The nanobody covered a patch of the gammaproteobacterial flagellar protein FliL where helices lie beside a strand and the loop leading into it. The surface mixed hydrophobic side chains with polar and charged ones. All structures described here, and all gains, losses and unchanged outcomes, were estimated by computation rather than measured.

Target sequence: MNLIQPHRLLSLMLRRIASYSALFFLLLSTAAFAGDDDDEEGAVANSVYVQVQPAFVTNYGGGDRLRYMKVEVTLRVLGSQGEKQVSHHMPAIKDTLLGLFALQTSASIGSSEGKEALRQQALTSVNQILEQEDKSSHLQDLLFTSFVAHR

Starting nanobody, numbered sequentially rather than by an antibody scheme: QVQLQESGGGLVQPGGSLRLSCAASGDFFRAIAVGWYRQAPGHQRELVAVKLRYLPTIYTESVKGRFTISRDNARKMVYLQMNSLKPEDTAVYYCNAVTRGRSPEGIAYSSYWGQGTQVTVSS

The predicted pose of the binder on its target:
Amino acid sequence: MNLIQPHRLLSLMLRRIASYSALFFLLLSTAAFAGDDDDEEGAVANSVYVQVQPAFVTNYGGGDRLRYMKVEVTLRVLGSQGEKQVSHHMPAIKDTLLGLFALQTSASIGSSEGKEALRQQALTSVNQILEQEDKSSHLQDLLFTSFVAHR
Amino acid sequence: QVQLQESGGGLVQPGGSLRLSCAASGDFFRAIAVGWYRQAPGHQRELVAVKLRYLPTIYTESVKGRFTISRDNARKMVYLQMNSLKPEDTAVYYCNAVTRGRSPEGIAYSSYWGQGTQVTVSS
Repeated sequence: MNLIQPHRLLSLMLRRIASYSALFFLLLSTAAFAGDDDDEEGAVANSVYVQVQPAFVTNYGGGDRLRYMKVEVTLRVLGSQGEKQVSHHMPAIKDTLLGLFALQTSASIGSSEGKEALRQQALTSVNQILEQEDKSSHLQDLLFTSFVAHR
Repeated sequence: QVQLQESGGGLVQPGGSLRLSCAASGDFFRAIAVGWYRQAPGHQRELVAVKLRYLPTIYTESVKGRFTISRDNARKMVYLQMNSLKPEDTAVYYCNAVTRGRSPEGIAYSSYWGQGTQVTVSS
């Protein structure tokens, strides 16, 4: 199955969440970056975390044993504009994530590498929706804040 | 609930074409994804194509450019047009639909499958 493409780049290079937001060098307020396209950000770029609720679960196995996967997803977005953007498109985001999770197999999620590939695919897919709908995306990262899978 | 019935499989020579059909009944309009999978003897079932509601269609690499999935909501049909068939495409092909399911613990999906249709590509 080639729907998950593991990339070793970028997958979670921004894990300095608490520290960076405090110290991220008020230098980011150095004005007017023409190239970065963030004109709507007035003062300080802040990450906002939006939890996708409720969690995703696959709890419909018929038959003689329970099969399920439970995933809690959190979106890291840029500022209040990012928060508004993902909240506005949340139904499409949820359906898309659910569709991607429904494609998974024991093989595709049986390893940490497979879970990371899925996370990257989810991030790319949600960015694609936001760019298609709004021409830009304020989504910075997608996190699996809980991932439980049974076979 | 969605019920799926495949048809259109058969024996075809290499280079030939087939069109698989999948007739759906029930809550087909609620499907957030529809797709085709295949399983060759001794192999795991693998994705061939899936059409998600909000994303471009996903094809496994070996069929890109040769196969096309389509969905006709009015007729409750899913199709797989298969061109330039190769012996490696020999398998049982299964239609799949995914809907939102119900779970007290969260957002869930339900997955529905047909019984499969045999495609054999041989000289």

At the start, the binder's CDR1 and CDR2 lay against the helices, while CDR3 reached from the helix bearing target Asp95 and Leu98 to the strand around target Val57. Binder Arg53 and Arg100 both formed salt bridges with target Asp95. Each trial was made on the working design, the best so far, and compared with it.

The first trial, A108S, changed a CDR3 alanine that only grazed target Val57 and Leu98. The mutation was predicted to improve binding and was kept. Serine made the same faint contacts, so these did not explain the gain, although a small polar residue may have suited this part of the loop.

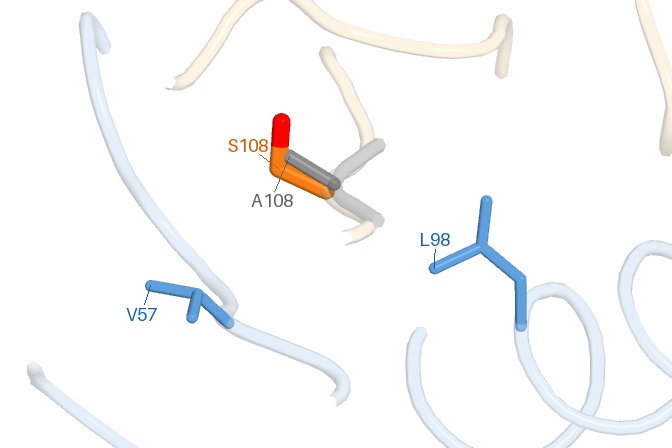
A108S beside target Val57 and Leu98, with the old side chain in gray, the new one in orange and target residues in blue. Here and below, any dashes link polar atoms that lie close in one sampled model; the text counts only contacts that most of the models share.

Y54R replaced a CDR2 tyrosine that rested against target Ala92, Asp95 and Ile129 and had a backbone hydrogen bond to Gln132. The modelled interface deteriorated, and tyrosine stayed. Arginine still reached Ala92 and Ile129, and binder Leu55 gained contact with Ile129, but the Asp95 contact and the hydrogen bond disappeared. No salt bridge replaced them, suggesting that a flat ring fitted here better than a flexible cation.

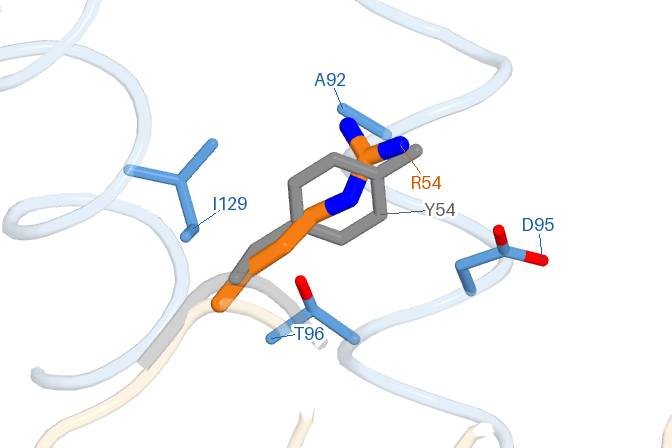
Y54R with target Ala92, Asp95, Thr96 and Ile129.

In CDR3, G106V added a side chain where glycine had brushed target Pro54, Ala55 and Val57. This was expected to help, and it joined the working design. The valine settled against target Val57, while binder Arg100 gained packing with target Lys94 and binder Val98 loosened from target Ala102. Covering the hydrophobic side chain on the strand probably supplied the benefit.

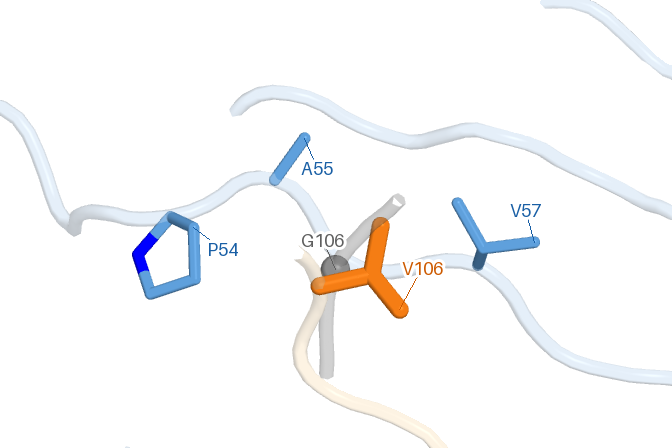
G106V with target Pro54, Ala55 and Val57.

S108I exchanged the binder serine at the fringe of target Val57 and Leu98 for isoleucine. It was predicted to impair binding severely and was dropped. The nanobody could not be placed reliably on the target, leaving no contacts to interpret. The branched side chain may have been too bulky for the position.

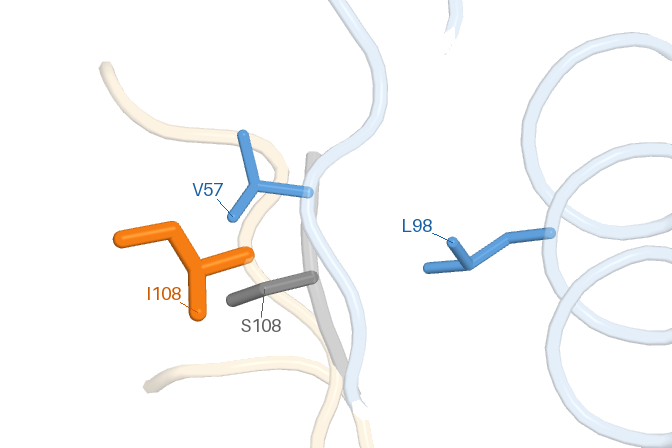
S108I with target Val57 and Leu98.

I107D altered a CDR3 residue whose side chain nestled among target Pro54, Phe56, Lys94 and Leu98, and whose backbone hydrogen-bonded to those of Ala55 and Val57. The modelled interface deteriorated sharply, so isoleucine was retained. Aspartate preserved the backbone bonds but packed only against Phe56, and new contacts from binder Arg100 to target Lys94 and Asp95 did not compensate. The likely costs were lost hydrophobic packing and the removal of water from a carboxylate in a largely nonpolar site.

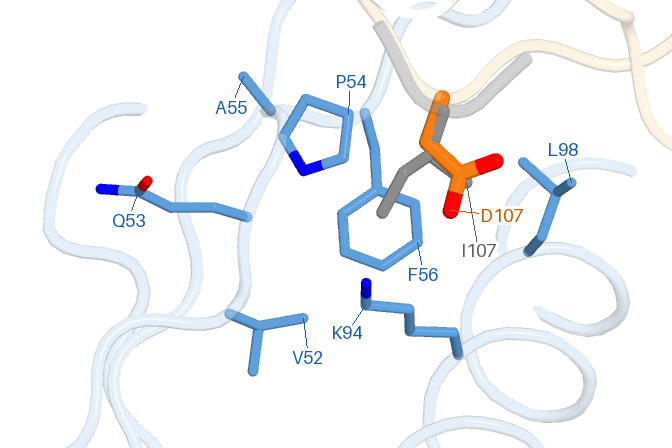
I107D with target Val52, Gln53, Pro54, Ala55, Phe56, Lys94 and Leu98.

I32L+L55Y+E105V involved all three CDRs. Binder Ile32 had lain against target Asp95 and Leu98, binder Leu55 had met target Thr96, Ser125 and Gln128, and binder Glu105 had skimmed target Pro54. Predicted binding was essentially unchanged, and the set was not adopted. Leu32 and Val105 reproduced the old contacts, whereas Tyr55 lay against target Gln128, Ile129 and Gln132. Binder Leu52 also gained target Thr96 and Leu100, and binder Pro56 reached Leu100. The mutations may each have been neutral, or their effects may have cancelled.

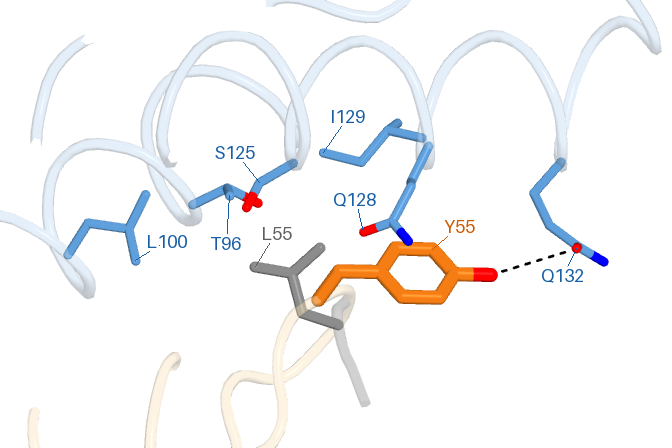
L55Y with target Thr96, Leu100, Ser125, Gln128, Ile129 and Gln132.

S108L returned to the CDR3 serine in light contact with target Val57 and Leu98. Leucine was expected to hurt considerably, and serine remained. Despite its size, the new side chain only grazed Val57 and no longer touched Leu98. With serine ahead of alanine and both large hydrophobic residues far behind serine, the position appeared to favor something small and polar.

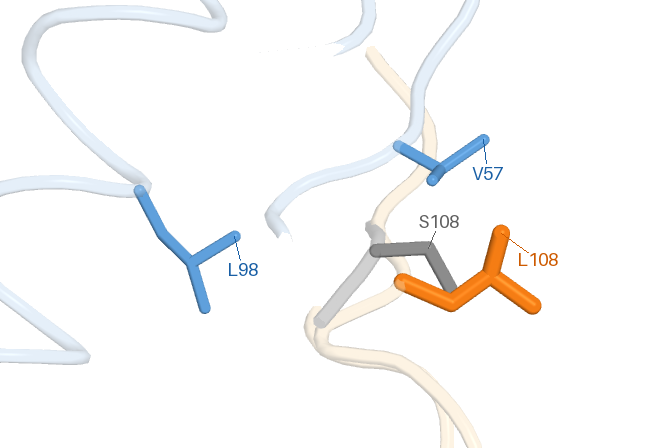
S108L with target Val57 and Leu98.

I32Y+P56T+I58V changed the CDR1 isoleucine over target Asp95 and Leu98, the CDR2 proline against target Gln128 and a CDR2 isoleucine just within reach of target Leu103. Together they were predicted to impair binding and were discarded. Tyr32 added contact with target Gly99, but Thr56 and Val58 had no lasting partners. New contacts appeared elsewhere, including a hydrogen bond from binder Tyr54 to target Glu133, yet binder Val50 left target Leu103 and binder Tyr109 lost its hydrogen bond to the backbone of target Asn59. The losses may have outweighed the gains, though no single mutation could be blamed.

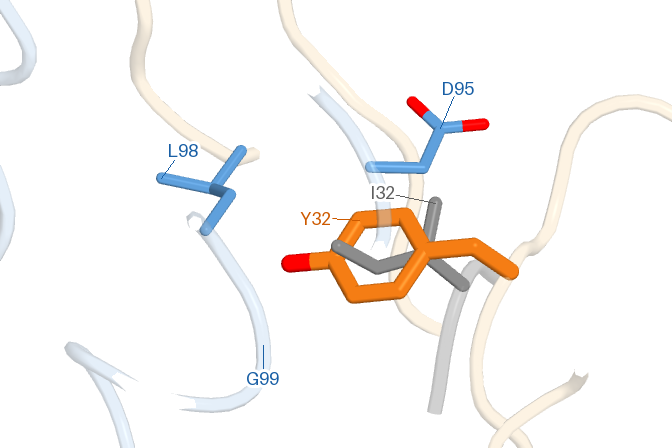
I32Y with target Asp95, Leu98 and Gly99.

P104G replaced a CDR3 proline that made glancing contact with target Pro54. The modelled interface deteriorated, and proline was kept. Glycine made the same marginal contact, so the cause may have lain within the loop: proline restricts the backbone, whereas glycine frees it and can make a bound shape costlier to hold.

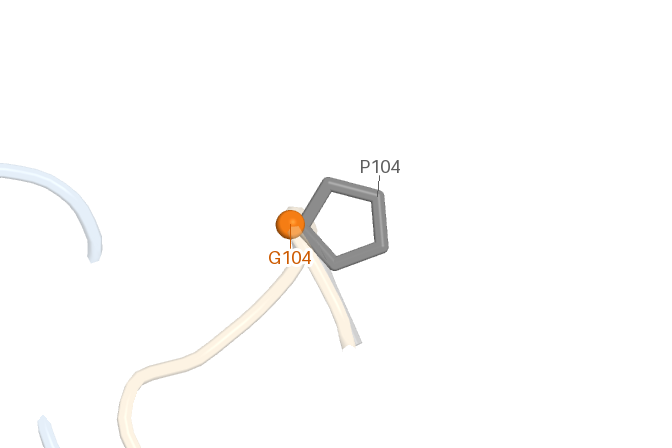
P104G, with no target residue near enough to be drawn.

Next came L52E+R100N+Y109M. Binder Leu52 had covered target Gly99. Binder Arg100 had paired with target Asp95 while lying along Leu98 and the like-charged Lys94. Binder Tyr109 had pressed against target Thr58, Leu98 and Ala102 and bonded to the Asn59 backbone. The combination was expected to hurt greatly and was rejected. No dependable bound arrangement emerged. Disturbing several central contacts at once was a plausible cause, but their shares could not be separated.

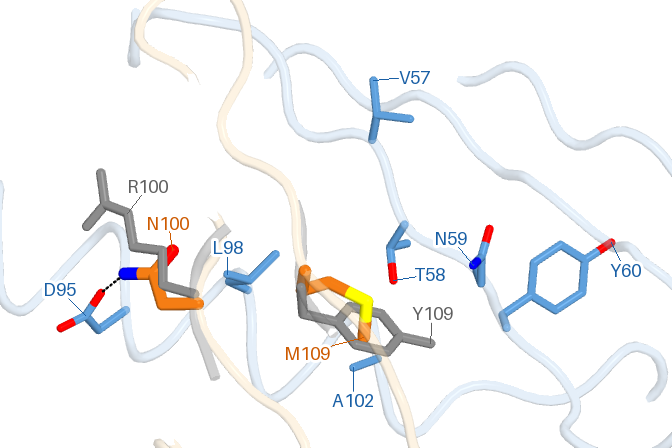
Y109M+R100N with target Val57, Thr58, Asn59, Tyr60, Asp95, Leu98 and Ala102.

R100S changed only the CDR3 arginine that engaged target Lys94, Asp95 and Leu98. It was predicted to impair binding markedly, and arginine stayed. Serine scarcely reached Asp95 and Leu98, and apparently offered nothing to offset the lost salt bridge and packing.

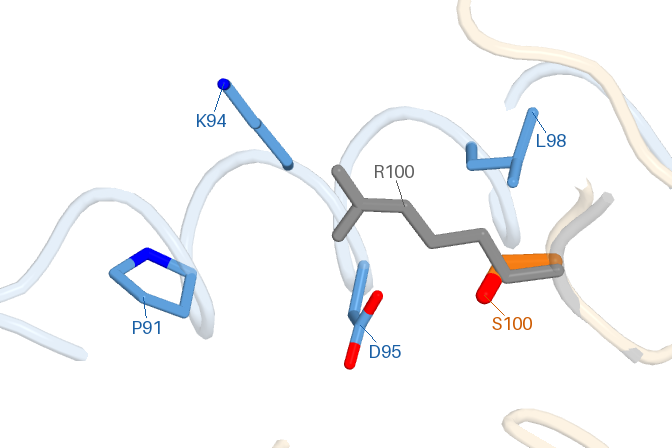
R100S with target Pro91, Lys94, Asp95 and Leu98.

I32K put a positive charge at the CDR1 position that contacted target Asp95 and Leu98. The modelled interface deteriorated drastically, and the mutation was set aside. The complex was too uncertain to show whether lysine could pair with the aspartate. Hydrophobic cover for Leu98 probably mattered more here than a complementary charge.

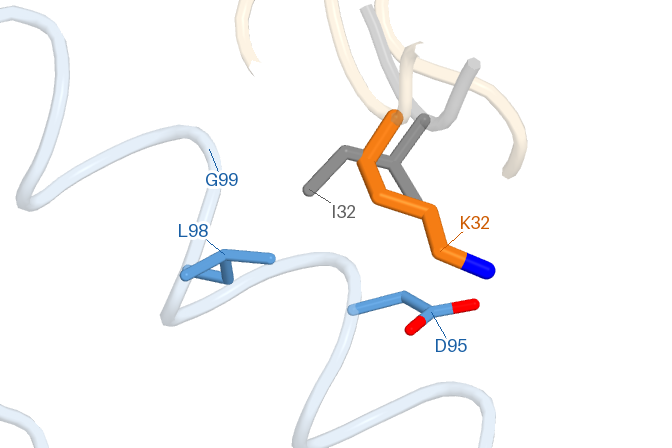
I32K with target Asp95, Leu98 and Gly99.

A33L+P56E+V98L replaced a CDR1 alanine with no consistent target contact, the CDR2 proline against target Gln128 and a CDR3 valine that lightly touched target Ala102. The set was predicted to improve binding and entered the working design. Binder Leu33 now lay against target Leu103, binder Glu56 had no stable partner, and the binder's new Leu98 still only brushed target Ala102. The added hydrophobic contact was a likely explanation, but none of these mutations was tested alone.

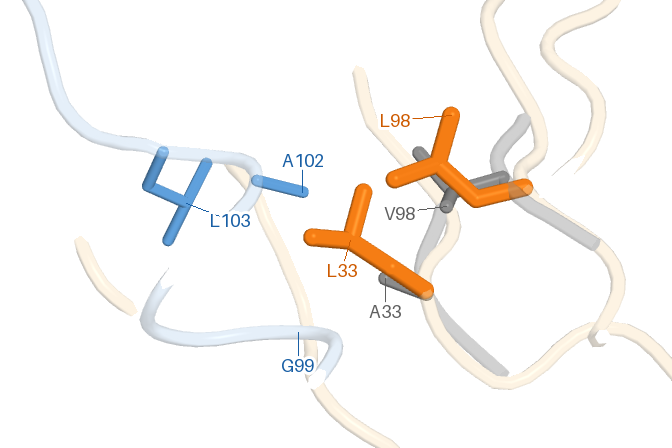
A33L+V98L with target Gly99, Ala102 and Leu103.

R100Q substituted a neutral amide for the binder arginine that bridged to target Asp95 and lay along Lys94 and Leu98. This was expected to hurt and was not carried forward. Glutamine held on to target Leu98, and binder Tyr54 gained contact with Asp95, but the salt bridge and Lys94 packing were gone. The surviving packing may explain why the penalty was milder than serine's in the earlier working design.

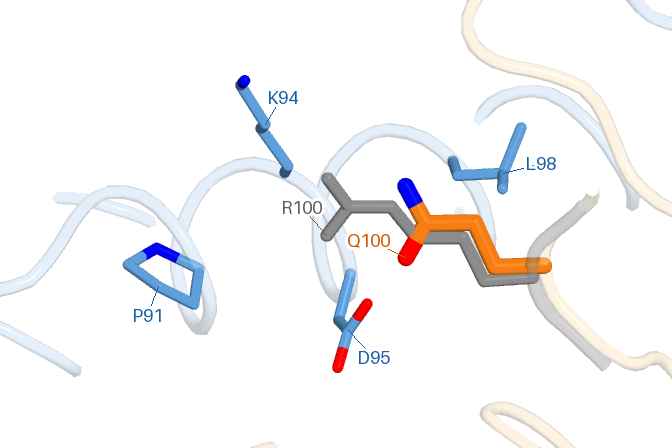
R100Q with target Pro91, Lys94, Asp95 and Leu98.

R100P put proline in place of the same arginine beside target Lys94, Asp95 and Leu98. Predicted binding stayed about level, and the working design kept arginine. Proline made only faint contact with Asp95 and Leu98, much as serine had, so contacts did not explain the difference. Its ring may have steadied CDR3 enough to offset the losses. The salt bridge was evidently not indispensable in the model.

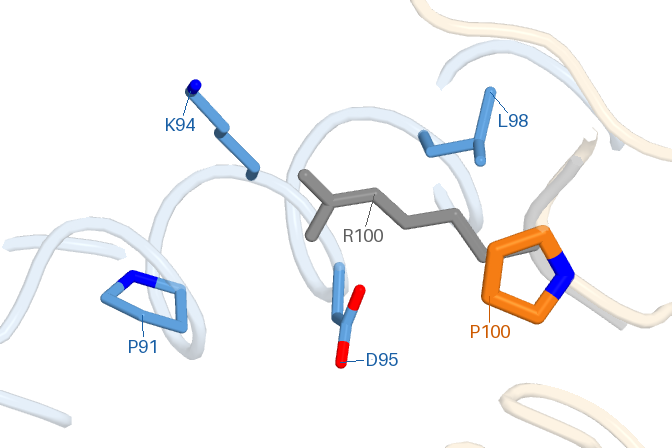
R100P with target Pro91, Lys94, Asp95 and Leu98.

The best design overall carried A33L+P56E+V98L+G106V+A108S. It was predicted to bind far better than the starting nanobody, and its interface was modelled with confidence.

Final sequence: QVQLQESGGGLVQPGGSLRLSCAASGDFFRAILVGWYRQAPGHQRELVAVKLRYLETIYTESVKGRFTISRDNARKMVYLQMNSLKPEDTAVYYCNALTRGRSPEVISYSSYWGQGTQVTVSS

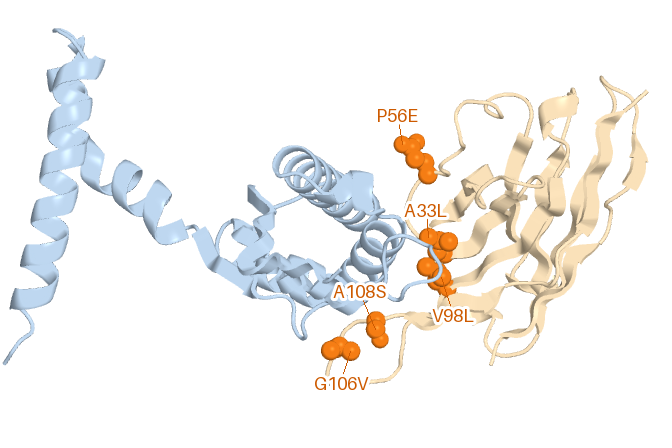
The final complex, with the target in pale blue, the binder in pale orange and the side chains that differ from the start as orange spheres.

Against this surface of FliL, the predictions favored a CDR3 that joined backbone hydrogen bonding to hydrophobic packing. Binder Ile107 filled the space by target Phe56 and Leu98, binder Val106 covered target Val57, and binder Tyr109 spanned strand and helix. Along the helices, the favored design placed aliphatic binder residues at 32, 33, 50, 52 and 55 over a stretch including target Leu98, Leu100 and Leu103, with the aromatic binder Tyr54 against target Ala92 and Ile129. Several of these positions were never varied alone.

The predictions also favored binder residues that may support loop shape, namely serine at 108 and proline at 104. Position 100 did best with arginine reaching target Asp95 or, about equally, with proline. They disfavored charge at the packing positions (lysine at 32, arginine at 54, aspartate at 107), bulky hydrophobic residues at 108, glycine at 104, and serine or glutamine at 100.